Fitting a nanobody to an acidic helical face of a thioesterase

A surface that mixes glutamates with aromatic rings poses a chemical problem. Carboxylates need water or polar partners, rings favor close nonpolar company, and a binder must satisfy both within a small space. The target here, a thioesterase domain-containing protein from Acidaminococcus, presents such a surface. All structures below are computed, and every verdict on binding is a prediction drawn from a modeled interface, with nothing measured.

Target sequence: MNAQEIKEWMYHKFEENAFMKLADISILEVTCGACKMAMDVDPKKHGNRYGVVHGGALFTLADTAMGAACYSIGAKVVTLSSSVNFIRNTAEKCRVIATATLIHVGHSTIVCRVDIEGPDGRKMVDVTGTMFVVGHFDEIPQKW

Starting nanobody: EVQLVESGGGLVQAGGSLRLSCVASGIVSFDGFMAWYRQPPGNERDWVATIFKDRPSYADSVKGRFTVSRDNAKNTLYLQMNSLEPEDTATYYCWDGKNRIWGQGTLVTVSS

A model of the two together, with the target as the first chain:
Amino acid sequence: MNAQEIKEWMYHKFEENAFMKLADISILEVTCGACKMAMDVDPKKHGNRYGVVHGGALFTLADTAMGAACYSIGAKVVTLSSSVNFIRNTAEKCRVIATATLIHVGHSTIVCRVDIEGPDGRKMVDVTGTMFVVGHFDEIPQKW
Amino acid sequence: EVQLVESGGGLVQAGGSLRLSCVASGIVSFDGFMAWYRQPPGNERDWVATIFKDRPSYADSVKGRFTVSRDNAKNTLYLQMNSLEPEDTATYYCWDGKNRIWGQGTLVTVSS
Repeated sequence: MNAQEIKEWMYHKFEENAFMKLADISILEVTCGACKMAMDVDPKKHGNRYGVVHGGALFTLADTAMGAACYSIGAKVVTLSSSVNFIRNTAEKCRVIATATLIHVGHSTIVCRVDIEGPDGRKMVDVTGTMFVVGHFDEIPQKW
Repeated sequence: EVQLVESGGGLVQAGGSLRLSCVASGIVSFDGFMAWYRQPPGNERDWVATIFKDRPSYADSVKGRFTVSRDNAKNTLYLQMNSLEPEDTATYYCWDGKNRIWGQGTLVTVSS
């Protein structure tokens, strides 16, 4: 597959995922070893009891983005561990953007970085995660 | 502007057949990843079938009954639905992976 076909394959894989739909998460773009995802935040849906976005919802966005970044190099993964810093939040409806990149691609583990930014471009969440490789997609080369 | 328009939906009795069409308008290369999805009443949108180049794939619930195909000269994606069941009742949507757009949907109702 060429680069455009790989992107289309990725967009199909993440279109209509039940948990992404539950959390209002969509894939925006993918490149080899990187992914941008969005969450359309509604504090009435994603909020905690203080009226700001639940930390678990923001982490769901980050975790999904790490998985997609791994898929983009043909790796089937599960999350092994993550470290999360919740830096800023919001009480408003808005779109937040997660950008995931791969820091280290090992045989059995992949280390990922995710930054979540608000609509003003300010950082909301900082994630470093380790993904465990459980298989591969034959359709997707490791480099493209 | 690229648009997808589905047609061919309607009321059909169980065991019957329908053929859905999805026509792309605008400047579209119709050689990419394309799919059919459906949304049953009161439920979430589910994947039905995909075609990539000339390789189809199907959800388990429709295998052997539904056939996806396309005619690149006519910019048209097809879904042939045979042996229809009441559970196939849904609004059917066409999706284009290259432009990441949806059609407006066509309603299929299968009566018992």

Residues are numbered sequentially along each chain, without an antibody numbering scheme. The site centers on the target's helical Glu5, Glu8, Trp9, Tyr11 and His12, with Met1, Glu15, Glu16, Lys21, Ile27 and Leu28 around them. The nanobody meets it with its three binding loops, CDR1 to CDR3, and part of its framework. Each round makes substitutions in the best nanobody so far, the incumbent, and is judged against it.

According to the prediction, changing serine 57 to aspartate in CDR2 makes the binder better at holding the target. Neither side chain keeps a steady contact, so the interface offers no direct explanation. Asp57 is carried forward.

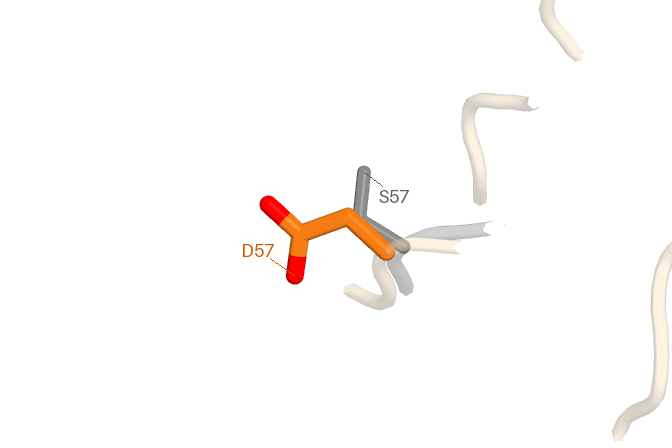
Serine 57 to aspartate, with the old side chain gray and the new one orange; target residues, blue in these close-ups, are too distant to appear. In every panel, a dashed line is a polar contact in that particular model; the discussion ignores those that don't recur across predictions.

Consider lysine 98 to proline in CDR3, which is predicted to worsen binding greatly. Lys98 only grazes the target's Gln4 and Glu8, yet the variant has no reliable binding pose. Proline removes a positive charge and restricts the backbone, which may distort the loop.

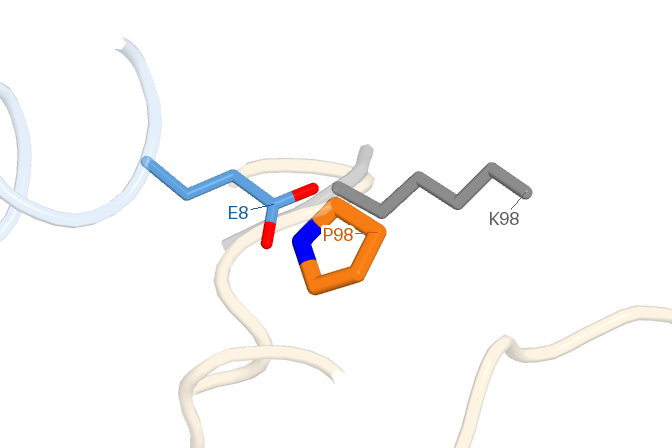
Lysine 98 to proline, shown with the target's Glu8.

In CDR1, phenylalanine 33 to leucine leaves predicted binding about as it is. The backbone hydrogen bond to the target's Glu8 survives, as does packing against Glu8 and Trp9. Leucine gives up Met1 and reaches His12, which the binder's Thr50 now also leans on. The trade appears even, and the incumbent stays.

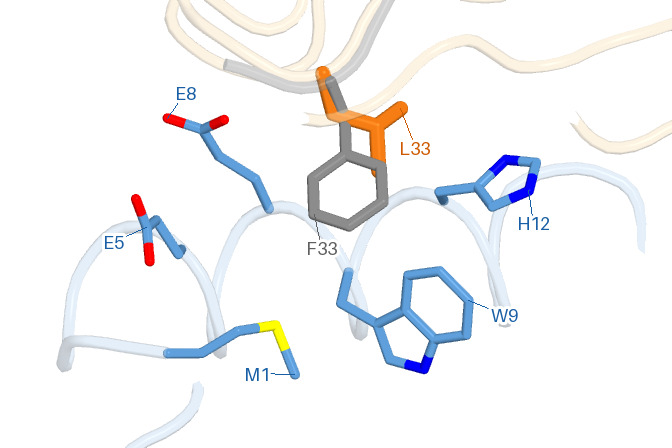
Phenylalanine 33 to leucine among the target's Met1, Glu5, Glu8, Trp9 and His12.

Combining phenylalanine 33 to alanine, phenylalanine 52 to tryptophan, lysine 53 to arginine and arginine 100 to asparagine should make binding far weaker. No dependable pose emerges. In the incumbent, Phe33 covers the target's Trp9, Phe52 rests on Met1 and Glu5, Lys53 pairs with Glu5, and Arg100 hydrogen-bonds to the backbone of Ile27 and Leu28. With all of these disturbed, no single substitution can be blamed.

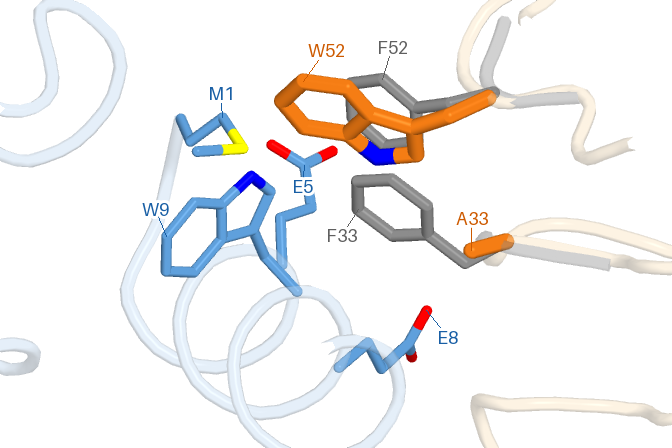
Phenylalanine 52 to tryptophan and phenylalanine 33 to alanine, overlaid on the earlier pose beside the target's Met1, Glu5, Glu8 and Trp9.

The prediction for phenylalanine 33 to leucine, threonine 50 to tyrosine, phenylalanine 52 to leucine and arginine 55 to tyrosine is a better hold on the target. In CDR2, Thr50 offers a hydrogen bond to the target's His12, whereas the longer Tyr50 hydrogen-bonds to Trp9 and lies against both rings. Leu33 also touches both, Leu52 keeps Met1 and Glu5, and position 55 has no steady partner before or after. Fuller coverage of the rings plausibly helps, though the credit belongs to the group. All four substitutions enter the incumbent.

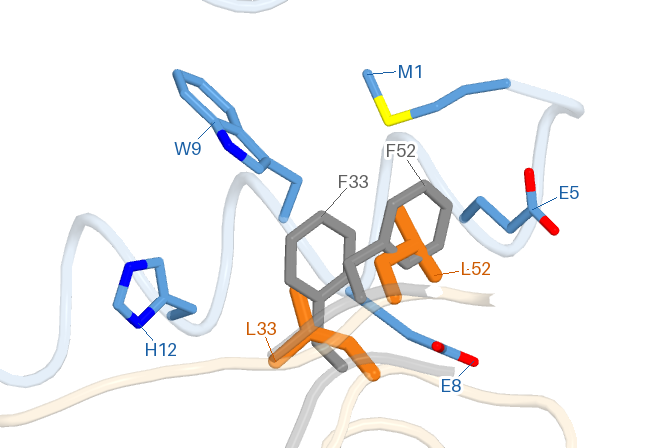
Phenylalanines 33 and 52 to leucine, with the target's Met1, Glu5, Glu8, Trp9 and His12.

Take leucine 33 to phenylalanine with proline 56 to leucine, a pair that tends to worsen binding in the model. Phe33 keeps leucine's contacts with the target's Glu8, Trp9 and His12, and position 56 stays off the interface. The contacts do not explain the loss, and the pair is dropped.

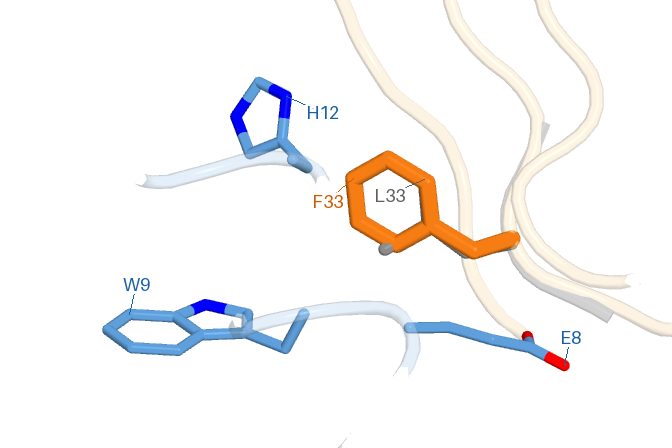
Leucine 33 to phenylalanine beside the target's Glu8, Trp9 and His12.

Two CDR2 reversions, tyrosine 50 to threonine and leucine 52 to phenylalanine, greatly weaken predicted binding. Threonine regains its hydrogen bond to the target's His12 but cannot reach Trp9, while Phe52 touches Met1 and Glu5 as leucine does. Losing Trp9 is a plausible cost, but this round cannot separate the two substitutions.

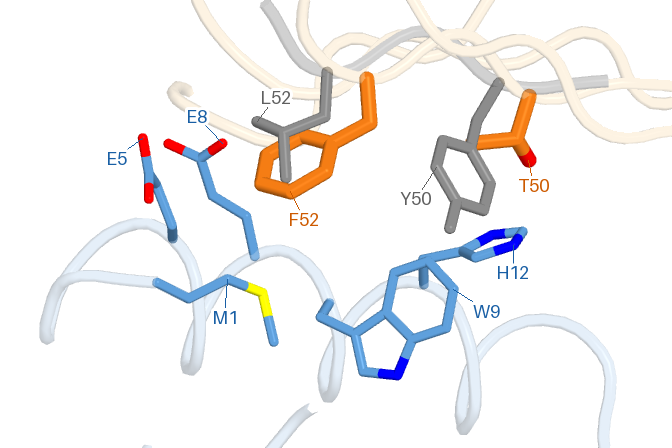
Tyrosine 50 to threonine and leucine 52 to phenylalanine, with the target's Met1, Glu5, Glu8, Trp9 and His12.

Introducing leucine 33 to tyrosine should make binding much weaker. Leucine nestles against the target's Glu8, Trp9 and His12, while the tyrosine variant cannot be placed with confidence. Since phenylalanine can occupy this spot, the added hydroxyl may be the trouble, lacking either room or a polar partner.

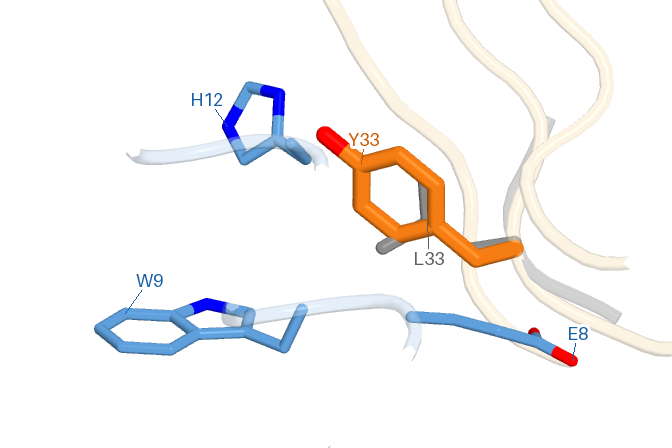
Leucine 33 to tyrosine, overlaid on the earlier pose with the target's Glu8, Trp9 and His12.

By the prediction, valine 28 to threonine in CDR1 makes the binder no better or worse at holding the target. The two side chains are similar in shape, and neither engages the target steadily. The binder's Arg45 loses a backbone hydrogen bond to the target's Lys21 at no evident cost. Val28 stays.

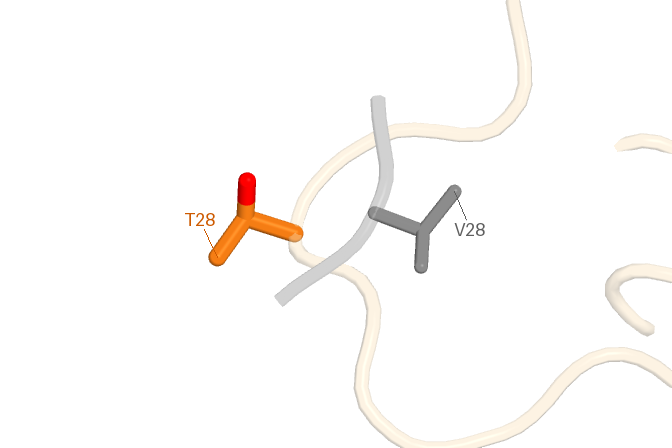
Valine 28 to threonine, with no target residue near enough to draw.

Consider asparagine 99 to arginine in CDR3, which is expected to leave binding essentially alone. Neither residue finds a lasting partner, and the same Arg45 bond disappears. Extra positive charge is evidently not enough by itself, even against an acidic site, and the incumbent is unchanged.

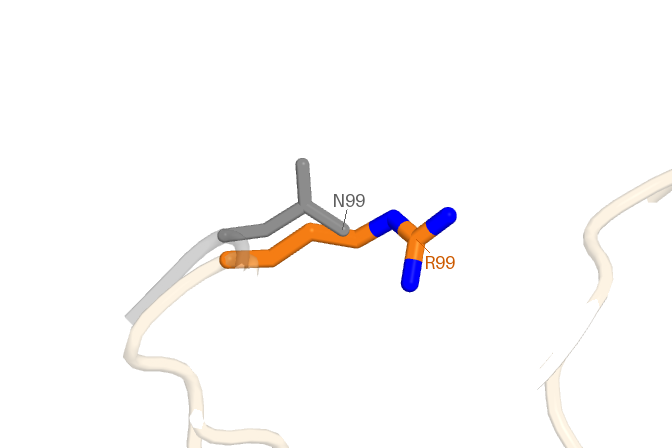
Asparagine 99 to arginine, with no target residue in range.

Across CDR2 and CDR3, tyrosine 50 to tryptophan, glycine 97 to aspartate, lysine 98 to leucine and arginine 100 to leucine sharply weaken predicted binding. The model finds no convincing pose. Tryptophan lacks the hydroxyl that Tyr50 offers the target's Trp9, and leucine cannot copy Arg100's side-chain hydrogen bonds. Where Gly97 and Lys98 brush the target's Glu8, an acid arrives and a base leaves. Any of these could contribute.

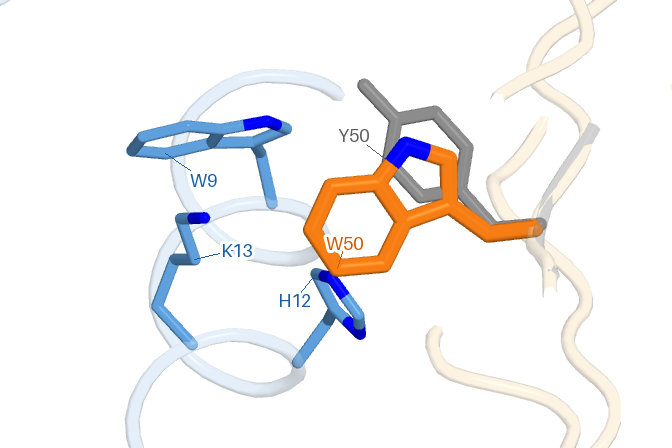
Tyrosine 50 to tryptophan, overlaid on the earlier pose near the target's Trp9, His12 and Lys13.

Adding aspartate 31 to asparagine in CDR1 and proline 56 to isoleucine in CDR2 should make binding tighter. Neither position contacts the target steadily, but the interface shifts. The binder's Tyr55 now rests on the target's Met1, and Trp47 replaces Tyr37 in hydrogen-bonding to His12. Arg45 loses its backbone bond to Lys21, and Arg100 its packing against Ile27. Shedding an acid or freeing the CDR2 backbone might account for the gain. Both substitutions are kept.

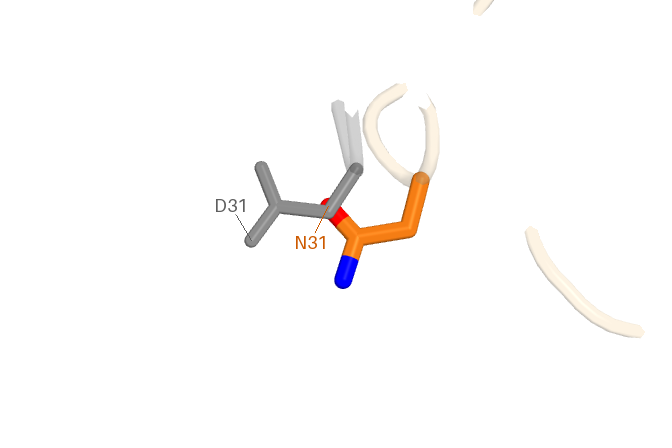
Aspartate 31 to asparagine, with no target residue close enough to show.

According to the model, leucine 52 to phenylalanine with glycine 97 to leucine makes the binder far worse at holding the target. No trustworthy pose remains. Both add bulk, one against the target's Met1 and Glu5, the other where glycine skims Glu8 and Tyr11, so crowding is a reasonable guess.

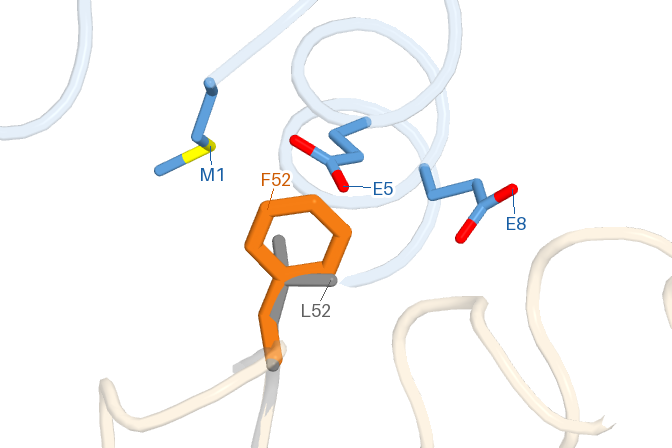
Leucine 52 to phenylalanine, overlaid on the earlier pose with the target's Met1, Glu5 and Glu8.

Now take lysine 53 to asparagine with tryptophan 95 to asparagine, which together are predicted to worsen binding severely. The variant's placement is uncertain. Neutral asparagine cannot form Lys53's salt bridge to the target's Glu5, and it is too small to replace the CDR3 tryptophan spread across Tyr11, His12 and Glu15. The share of each loss is unknown.

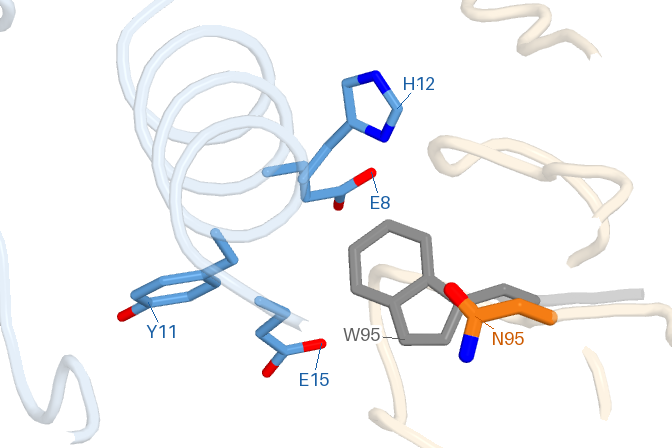
Tryptophan 95 to asparagine among the target's Glu8, Tyr11, His12 and Glu15.

In CDR1 and CDR2, glycine 32 to alanine and tyrosine 55 to glutamate greatly weaken computed binding. Alanine grazes the target's Glu8 just as glycine does. Tyr55 lies against the target's Met1 and Glu139, whereas glutamate holds neither and may be repelled by Glu139. The hydrogen bond to His12 also returns from the binder's Trp47 to Tyr37. Position 55 is the more visible suspect, though alanine could strain its loop.

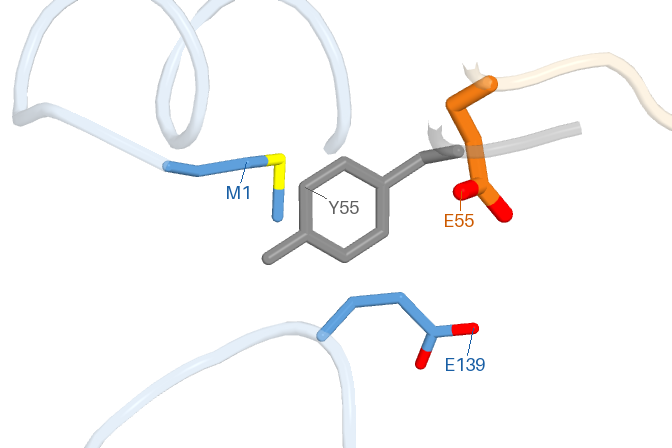
Tyrosine 55 to glutamate beside the target's Met1 and Glu139.

Making leucine 52 to phenylalanine on its own should leave binding far weaker. The ring still touches the target's Met1 and Glu5, but its neighbors suffer. The binder's Tyr50 loses its hydrogen bond to Trp9, Tyr55 leaves Met1, and Trp47 yields His12 to Tyr37. This isolates a preference for leucine in the incumbent, probably because the larger ring unsettles the surrounding fit.

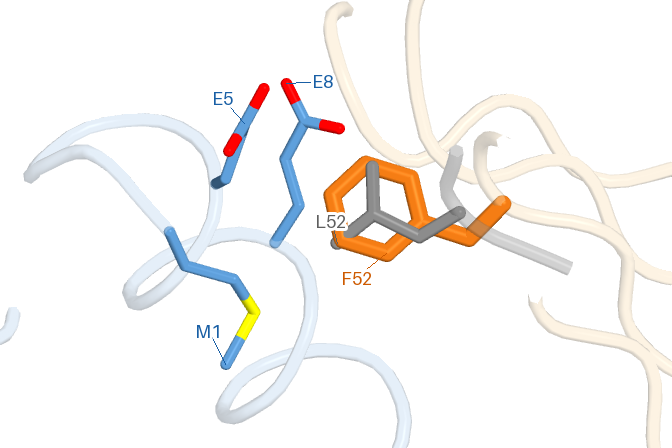
Leucine 52 to phenylalanine with the target's Met1, Glu5 and Glu8.

The prediction is that aspartate 54 to lysine in CDR2 makes the binder better at holding the target. Neither residue has a steady contact. Reversing the charge may suit the target's acidic surface at longer range, although the gain from Asp57 and the indifference to Arg99 rule out a simple net-charge rule. Lys54 joins the incumbent.

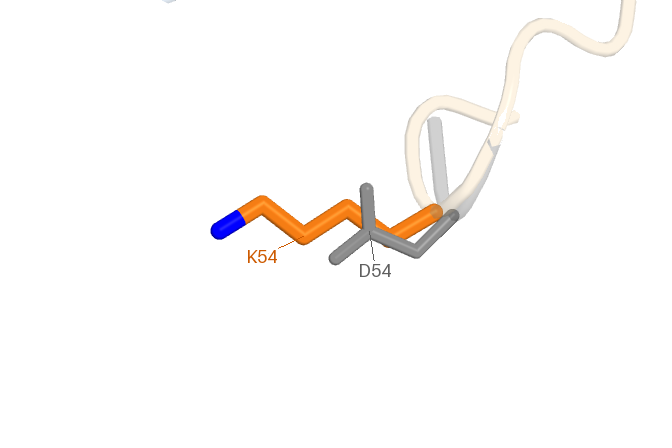
Aspartate 54 to lysine, with no target residue near enough to appear.

Consider lysine 53 to arginine with tyrosine 55 to histidine, which tends to worsen modeled binding. Arginine preserves the salt bridge to the target's Glu5 but not lysine's packing against it, and histidine lets go of Met1 and Glu139. In the framework, Tyr37, Arg45 and Trp47 gain contacts, while Arg45 and Trp102 lose packing against Glu16 and Trp102 loses its hydrogen bond to Glu15. Looser CDR2 packing may outweigh the gains, and the pair is dropped.

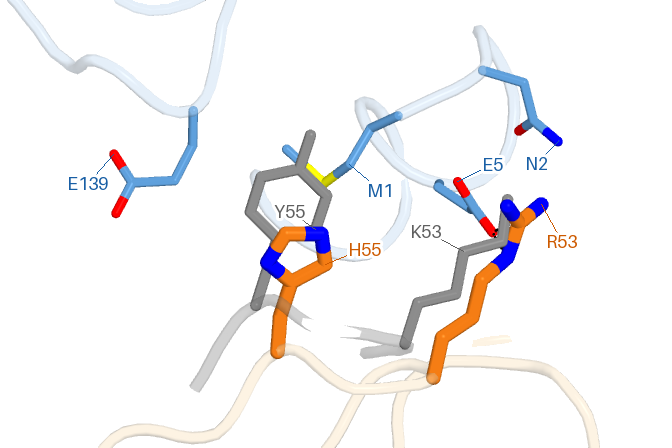
Lysine 53 to arginine and tyrosine 55 to histidine, with the target's Met1, Asn2, Glu5 and Glu139.

The best design overall carries Asn31, Leu33, Tyr50, Leu52, Lys54, Tyr55, Ile56 and Asp57. It is predicted to bind far better than the starting nanobody, with a confidently modeled interface.

Final nanobody: EVQLVESGGGLVQAGGSLRLSCVASGIVSFNGLMAWYRQPPGNERDWVAYILKKYIDYADSVKGRFTVSRDNAKNTLYLQMNSLEPEDTATYYCWDGKNRIWGQGTLVTVSS

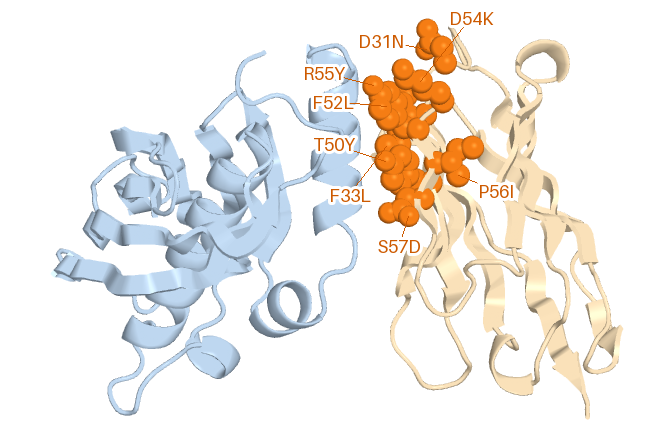
The whole final complex, with the target pale blue, the binder pale orange and side chains that differ from the start as orange spheres.

For this target, the predictions favor close nonpolar packing with well-placed polar groups. The binder's Leu33 and Tyr50 cover the target's Trp9 and His12, with Tyr50 supplying a hydrogen bond. A compact Leu52 suits Met1 and Glu5, Lys53 answers Glu5's charge, and aromatic Tyr55 spans Met1 and Glu139. In CDR3, the favored design keeps the broad ring of Trp95 over Tyr11 and His12, and the long hydrogen-bond donor Arg100 at the backbone of Ile27 and Leu28, though neither is tested alone. Framework Tyr37, Arg45, Trp47 and Trp102 cover His12, Glu15 and Glu16 between them, and Glu44 pairs with the target's Lys21. Away from direct contact, Lys54 and Asp57 are favored, although Asp57 ends up near the like-charged Glu139.

The predictions argue most clearly against tyrosine at binder position 33, proline at 98 and, with this CDR2, phenylalanine at 52. On evidence from combined substitutions only, they also discourage replacing Gly97 with a larger residue, shrinking Trp95 or Arg100, neutralizing Lys53, or giving up the tyrosines at 50 and 55.